Scientist: At the edge of this site sits a target arginine that three aspartates of a nanobody reach with their backbones. The target is Rcc01079-like, a bacterial spike base protein of the RCAP_Rcc01079 family: MAASRKPVTDSANATAPASGFAAITPHDSTDLTYVTRGVYVGGAGNIVAVDERNNPVTFTGVTAGTVLPIRVRRINSTSTTATSLVALW

The starting nanobody, numbered sequentially, is our first reference: QVQLQESGGGLVQAGGSLRLSCAASGSDISGYIAGWYRQAPGKQREFVAISYGEIEIYAGSVKGRFTISRDNAKNTVYLQMNSLEPEDTAVYYCNVLDDDDSYWGQGTQVTVSA

In silico complex, binder last:
């Protein structure tokens, strides 16, 4: 299932605070409910993030406490070693 | 609509330096999230660096060697690459994000010889 963008009722932009958040369960085929504006990384490691065009990109060596300001439709479970990931939208 | 053009790639010996440029046209990108990604043959595209306001985020493998920066007057994003290693050989892509869209350049080849 494909992630969708949540409805935006005001002038939210790339720098606006997230209006929602949820824990991410990585999965190789199941998309997030909403495309993110950011991904919080609670436990350090590697992340394989799939963008809106369905292209996977590897983020190697991401440190704990990082918020990656990226639009992600899915986090793959294969090769993702980072933990406690939180979607921000 | 934003068009991005990377330049500054080339052949360099290990230990050398290069500065990549990403010139944007069509819109002022000073408020956008900007980043660099790279892809070596047979490998998945890999994050290198992101610039977002005052925040800079780097892949662990390039931290301390690469620096992302901007020149808003020239509507251009840079990647300064120092202490280059053969493992840095890849096509480097510039990316910018706004509220609605993500834009990619065509890429510039960087080759680091031993």
């Amino acid at each position: 299932m494909a992630a969708s963008r949540k409805p935006v009722t005001d002038s939210a932009n790339a720098t606006a605070p997230a209006s929602g958040f949820a824990a991410i369960t990585p999965h190789d085929s199941t998309d997030l409910t909403y495309v993110t504006r950011g991904v919080y990384v609670g436990g350090a490691g590697n992340i394989v993030a799939v963008d809106e065009r369905n292209n996977p990109v590897t983020f190697t060596g991401v440190t704990a406490g990082t918020v990656l300001p990226i639009r992600v439709r899915r986090i793959n479970s294969t090769s993702t070693t980072a933990t406690s990931l939180v979607a921000l939208w | 609509q934003v068009q991005l053009q990377e330049s500054g790639g080339g052949l360099v010996q290990a230990g050398g330096s290069l500065r990549l440029s990403c010139a944007a046209s069509g819109s002022d990108i000073s408020g956008y999230i900007a980043g660099w990604y790279r892809q070596a043959p047979g490998k998945q595209r890999e994050f290198v660096a992101i610039s977002y306001g005052e925040i800079e985020i780097y892949a662990g493998s390039v931290k301390g060697r690469f620096t992302i920066s901007r020149d808003n007057a020239k509507n251009t994003v840079y990647l300064q690459m120092n202490s280059l290693e053969p493992e840095d050989t890849a096509v480097y892509y510039c990316n910018v994000l706004d509220d609605d869209d993500s834009y990619w350049g065509q890429g510039t080849q960087v080759t680091v010889s031993a």

Colleague: That is the target's Arg71. Nearby, the binder's CDR loops cover target Ala14 and Pro69, while its framework lies along the target strand from Pro56 to Phe59. All structures here are computed, and every effect on binding is a judgment of a predicted interface rather than a measurement.

Scientist: Does changing binder Ile57 to Met and Leu97 to Trp sacrifice binding strength?

Colleague: Yes, predicted strength drops sharply. Ile57 in CDR2 rests on target Thr66 and Leu68, and Leu97 in CDR3 grazes Pro69, Ile70 and Arg71. The variant has no reliable pose to explain the loss.

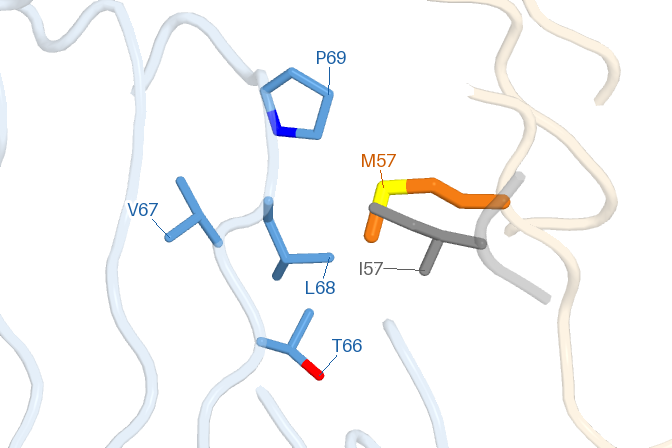
Ile57 to Met near target Thr66 to Pro69, with the old side chain gray, the new one orange and target residues blue. These views use one predicted model apiece and draw its polar contacts as dashes; the discussion ignores those that don't recur across predictions.

Scientist: Would ordering Asp100 to Arg with Asp101 to Gln give me a better binder?

Colleague: No, a far worse one is predicted, with no settled placement. These CDR3 aspartates make backbone hydrogen bonds to target Arg5 and Arg71. Replacing two negative charges with a positive and a neutral one may clash with those arginines.

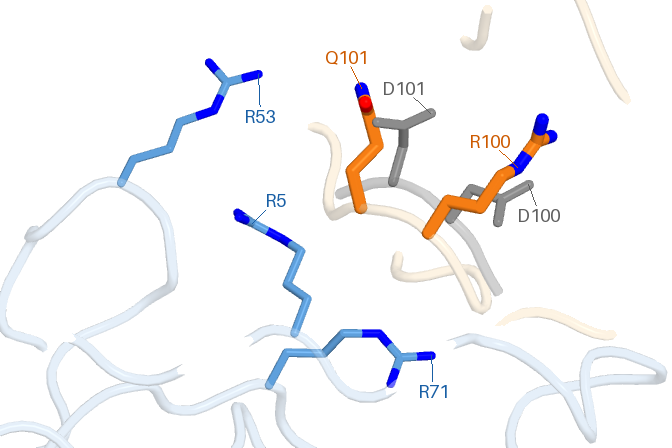
Asp100 to Arg and Asp101 to Gln near target Arg5, Arg53 and Arg71.

Scientist: I need something at least as good as the reference. Does Asp99 to Ser with Asp100 to Asn clear that bar?

Colleague: No, it is predicted to fall far short, and its pose is uncertain. Asp99 normally touches target Asn13 and hydrogen-bonds to Arg71 and the Ala14 backbone. Both replacements are polar but neutral, so lost charge could matter again.

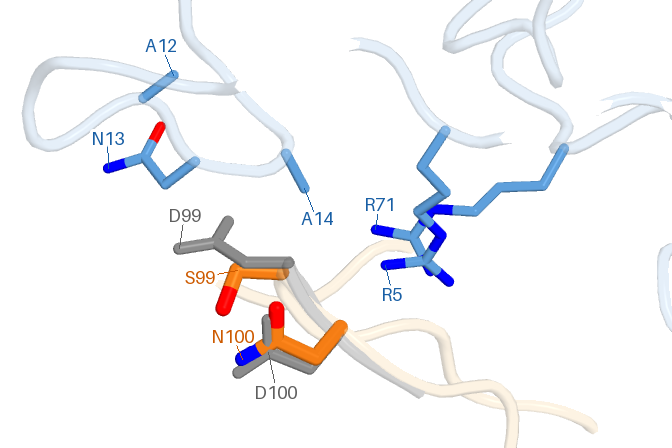
Asp99 to Ser and Asp100 to Asn, laid onto the reference pose near target Arg5, Asn13, Ala14 and Arg71.

Scientist: Would Ile33 to Lys with Asp99 to Ser strengthen the grip?

Colleague: No, the modelled grip is much weaker, without a trustworthy pose. Ile33 in CDR1 sits against target Ala14 and Pro69, a nonpolar spot that probably suits lysine poorly, but either change could be responsible.

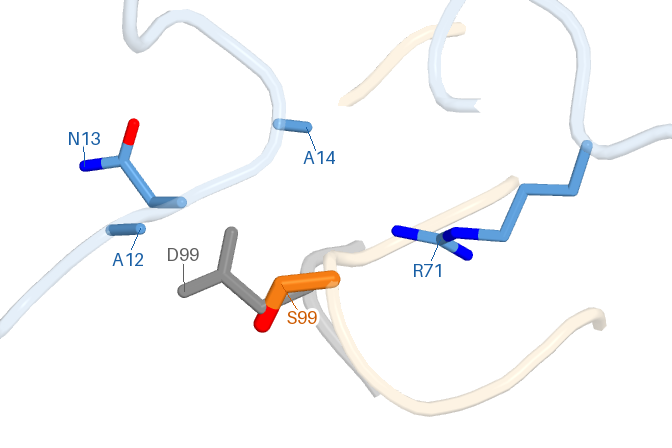
Asp99 to Ser, laid onto the reference pose near target Asn13, Ala14 and Arg71.

Scientist: Which describes Tyr52 to Leu with Ile57 to Phe: stronger or weaker?

Colleague: Much weaker, by prediction. Tyr52 in CDR2 lies on target Pro69 and hydrogen-bonds to the Ala14 backbone, a bond leucine's side chain cannot make. With no dependable pose, the phenylalanine's effect is unclear.

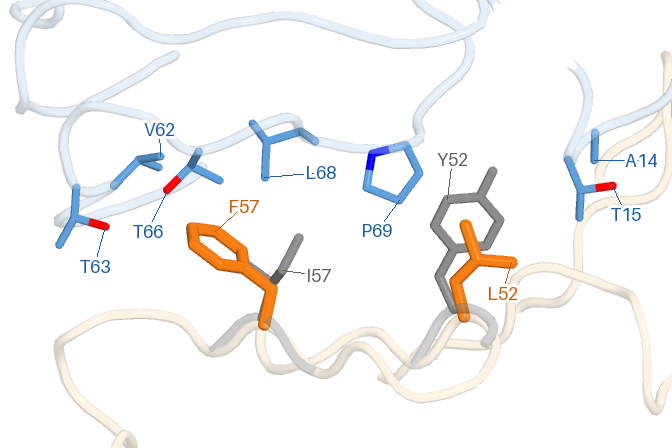
Tyr52 to Leu and Ile57 to Phe, laid onto the reference pose near target Ala14, Thr66, Leu68 and Pro69.

Scientist: Does Asp101 to Arg with Ser102 to Arg cost strength?

Colleague: Yes, a great deal is predicted lost, and no clear pose emerges. Asp101 bonds to target Arg71, while Ser102 skims Arg53 and Arg71. Charge repulsion is a plausible cause.

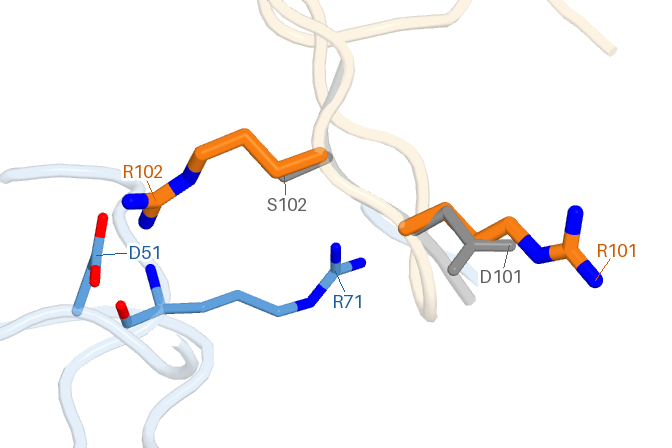
Asp101 to Arg and Ser102 to Arg, laid onto the reference pose near target Asp51 and Arg71.

Scientist: Would Asp99 to Ala alone be a better binder to order?

Colleague: No, it is expected to be worse. Alanine keeps the backbone bond to target Arg71 but loses the contacts with Asn13 and Ala14, suggesting the acidic side chain itself contributes.

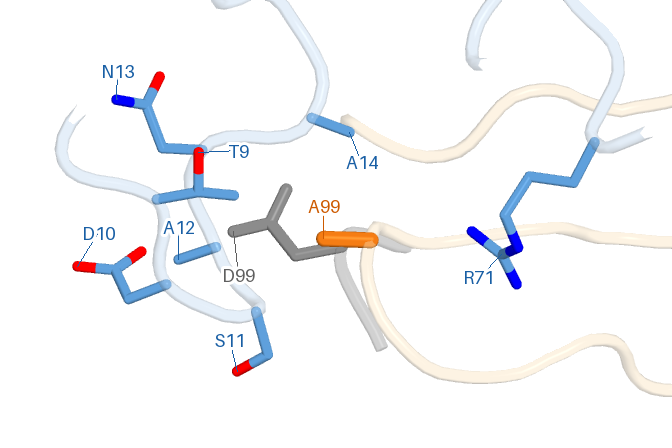
Asp99 to Ala near target Asn13, Ala14 and Arg71.

Scientist: Does combining Gly53 to Leu, Leu97 to Trp and Ser102 to Tyr meet the reference's standard?

Colleague: No, the prediction falls short. Binder Leu53 only brushes target Thr15, where glycine had no steady contact. Trp97 spreads over Ala14, Arg37, Pro69 and Arg71 and bonds to the Pro69 backbone, Tyr102 leans on Arg71, and Asp99 reaches Ala12. These added contacts don't explain the decline.

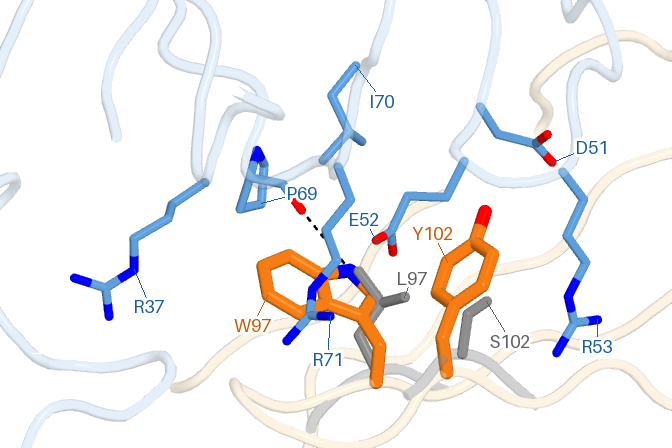
Leu97 to Trp and Ser102 to Tyr near target Arg37, Pro69 and Arg71.

Scientist: Would Tyr52 to Leu by itself tighten the hold?

Colleague: No, it greatly weakens the predicted hold and leaves the pose unresolved. This isolates the tyrosine: its ring on target Pro69, its bond to Ala14, or both appear important.

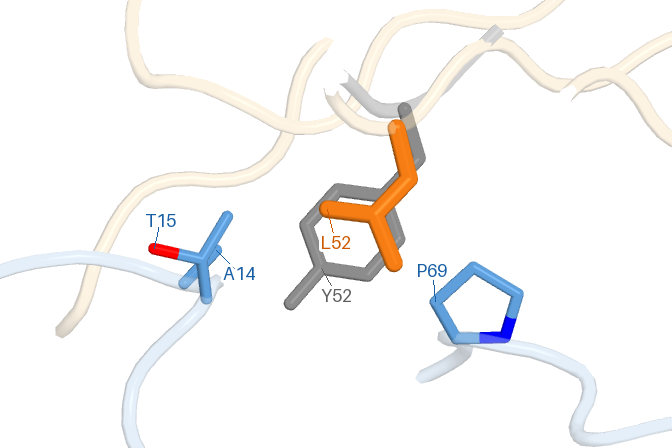
Tyr52 to Leu near target Ala14, Thr15 and Pro69.

Scientist: Is the variant with Gly31 to Phe, Leu97 to Trp and Asp98 to Tyr stronger or weaker?

Colleague: Neither; it is predicted to bind about equally. Position 31 in CDR1 still makes no steady contact. Trp97 covers target Arg37 and Pro69 to Arg71, and Asp100 gains salt bridges to Arg5 and Arg71. However, Tyr98 trades a backbone bond to Arg71 for contact with Asn13, and Asp99 loses its Ala14 bond. Gains and losses may cancel, and the reference stays.

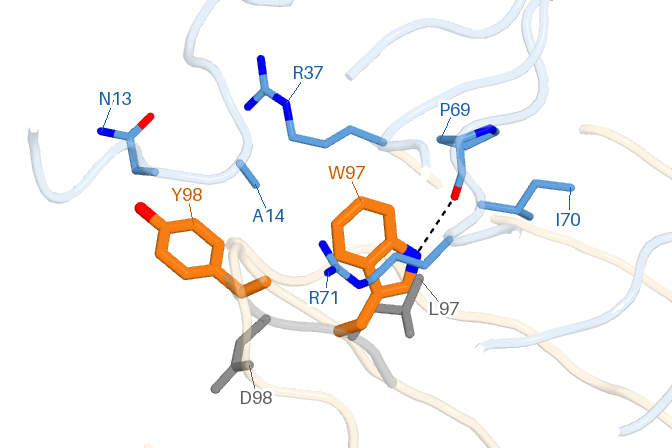
Leu97 to Trp and Asp98 to Tyr near target Asn13, Arg37, Pro69 and Arg71.

Scientist: Do Tyr52 to Leu, Asp98 to Gln and Asp100 to Val together give up strength?

Colleague: Yes, heavily in the prediction, with no credible pose. The aspartates normally bond to target Arg71 and Arg5, but Leu52 causes such a drop alone, so we learn little about them.

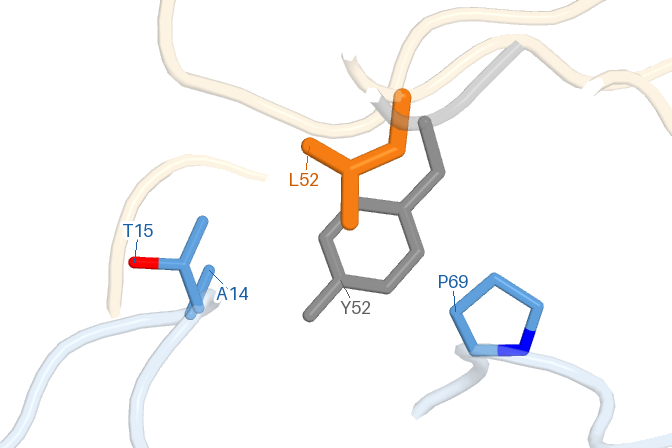
Tyr52 to Leu, laid onto the reference pose near target Ala14, Thr15 and Pro69.

Scientist: Would ordering Leu97 to Val get me a better binder?

Colleague: Yes, a better one is predicted, and it becomes the reference. Valine grazes only target Arg71, where leucine also brushed Pro69 and Ile70. The contacts don't account for the gain.

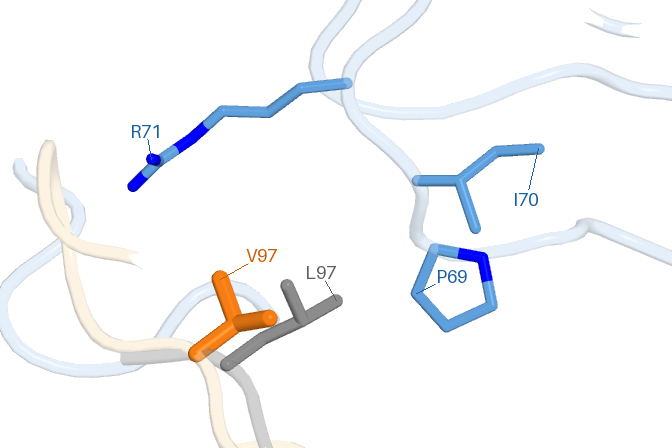
Leu97 to Val near target Pro69, Ile70 and Arg71.

Scientist: Does adding Ile33 to Leu at least match that reference?

Colleague: No, it is computed to fall far below, with no firm pose. Ile33 rests on target Pro69 here. Leucine is equally large and nonpolar but branches farther from the backbone, so shape may matter.

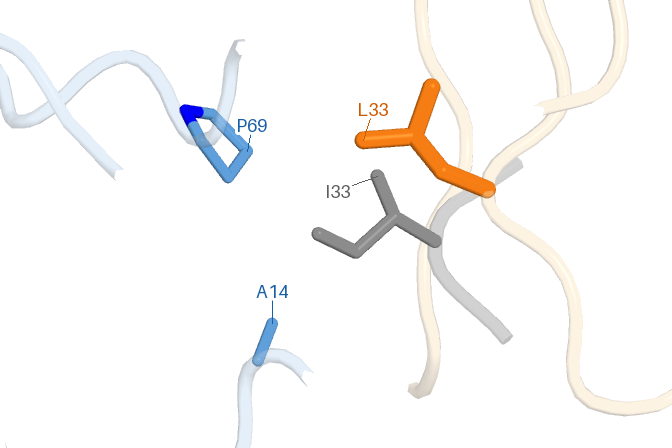
Ile33 to Leu near target Ala14 and Pro69.

Scientist: Would Ser102 to Tyr alone improve the grip?

Colleague: No, the predicted grip weakens. Tyrosine reaches target Arg53 where serine had no steady partner, so the contacts leave the loss unexplained.

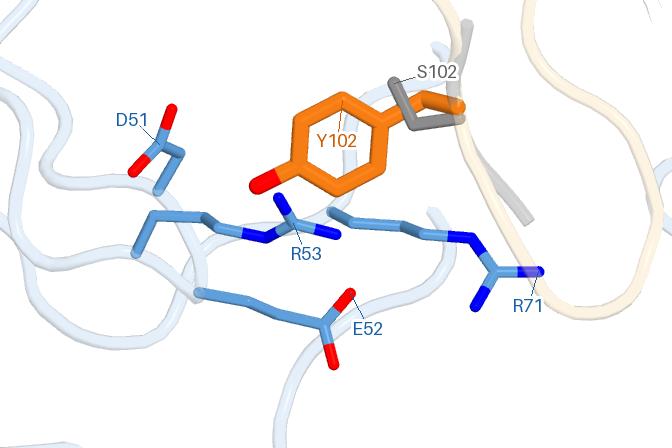
Ser102 to Tyr near target Asp51, Glu52, Arg53 and Arg71.

Scientist: Do Ile57 to Met, Val97 to Trp and Ser102 to Tyr together make a stronger binder or a weaker one?

Colleague: A stronger one, as modelled, and all three carry forward. Met57 shifts from target Thr66 and Leu68 to Pro69. Trp97 covers Ala14, Arg37 and Pro69 to Arg71. Tyr102 lies against Asp51, Glu52, Arg53 and Arg71, hydrogen-bonding to Asp51 and Arg53. Flat aromatic rings generally sit well against proline and arginine.

Elsewhere, binder Asp99 trades its Arg71 bond for a salt bridge to Arg37, Trp104 bonds to Asp51, and Tyr37 gains contact with Phe59. Binder Ile33 leaves Pro69, and Gly60 loses its backbone bond to target Thr60. Each change has appeared in a losing trial, so the benefit seems to depend on the combination.

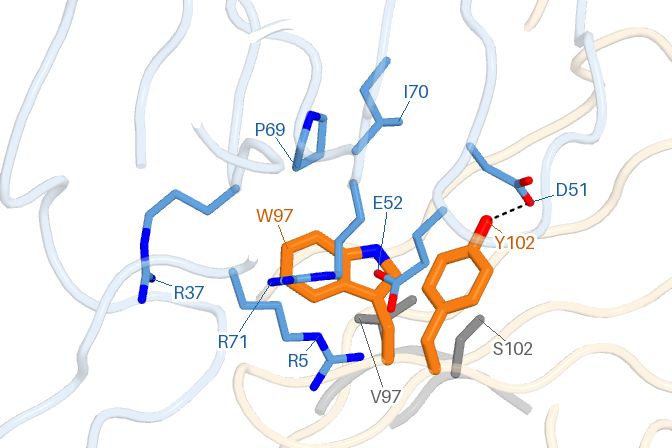
Val97 to Trp and Ser102 to Tyr near target Arg37, Asp51, Pro69 and Arg71.

Scientist: Does Ile33 to Val with Asp99 to Glu sacrifice strength?

Colleague: No, predicted strength improves, and both join the reference. Val33 keeps isoleucine's contact with target Ala14. Glu99 keeps the Arg37 salt bridge and adds contacts with Thr9 and Ser11, plus a backbone bond to Arg71. Its extra reach may help, though the two changes aren't separated.

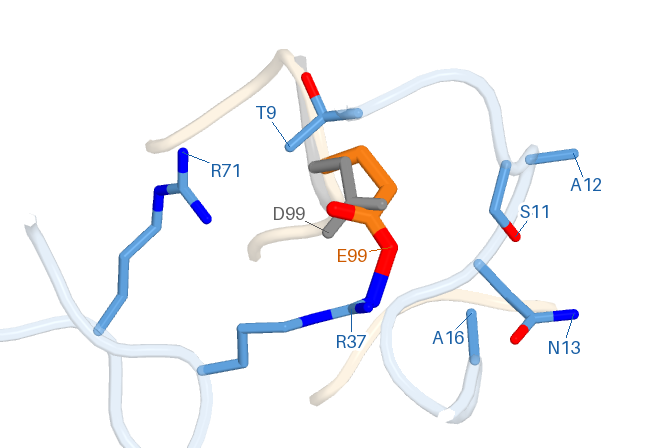
Asp99 to Glu near target Thr9, Ser11, Arg37 and Arg71.

Scientist: Would Val33 to Ala with Tyr102 to Asn be a better order?

Colleague: No, it is expected to be far worse. Ala33 scarcely reaches target Ala14, and Asn102 loses the tyrosine's hydrogen bonds, merely skimming Glu52 and Arg71. Trp97 gains a bond to the Pro69 backbone but leaves Arg37 and Ile70, and Trp104 releases Asp51. The smaller side chains probably leave the interface underfilled.

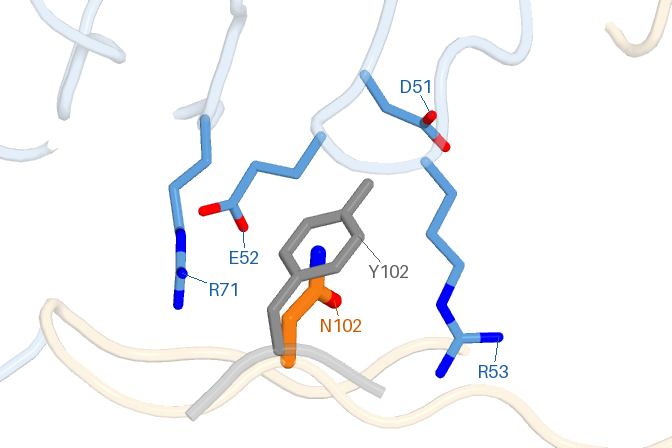
Tyr102 to Asn near target Asp51, Glu52, Arg53 and Arg71.

Scientist: Which design is best overall?

Colleague: The one with Val33, Met57, Trp97, Glu99 and Tyr102, predicted to bind far better than the start, with a confidently modelled interface: QVQLQESGGGLVQAGGSLRLSCAASGSDISGYVAGWYRQAPGKQREFVAISYGEIEMYAGSVKGRFTISRDNAKNTVYLQMNSLEPEDTAVYYCNVWDEDDYYWGQGTQVTVSA

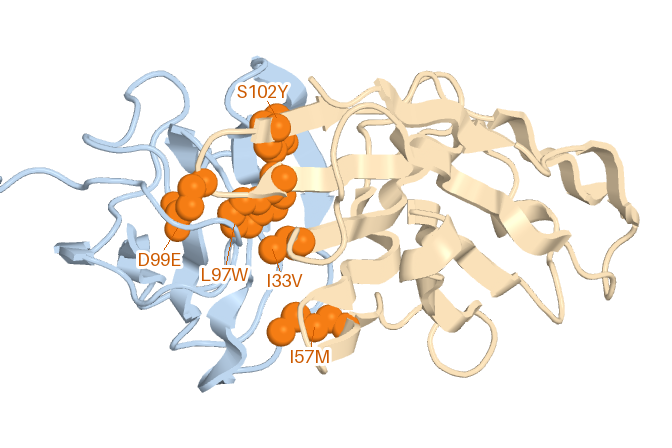
The final complex, with the target pale blue, the binder pale orange and side chains that differ from the start as orange spheres.

Scientist: What does this target want from a binder?

Colleague: The predictions favor keeping the framework against target Pro56 to Phe59, through binder Tyr37, Gln44, Arg45 and Phe47, though no trial varies these. Around target Pro69 they favor nonpolar cover from Ile50 and Met57, along with Tyr52. Beside Ala14, position 33 suits a side chain branched near the backbone, valine or isoleucine.

In CDR3 they favor an acid at 99 facing target Arg37, and aromatic Trp97 and Tyr102 against Arg71, introduced together with Met57. They disfavor leucine at 33 or 52, alanine at 99 and tyrosine at 102 on its own. Judging from paired changes, they also disfavor shrinking 33 and 102 together, and stripping negative charge from CDR3 or adding arginines beside the target's own.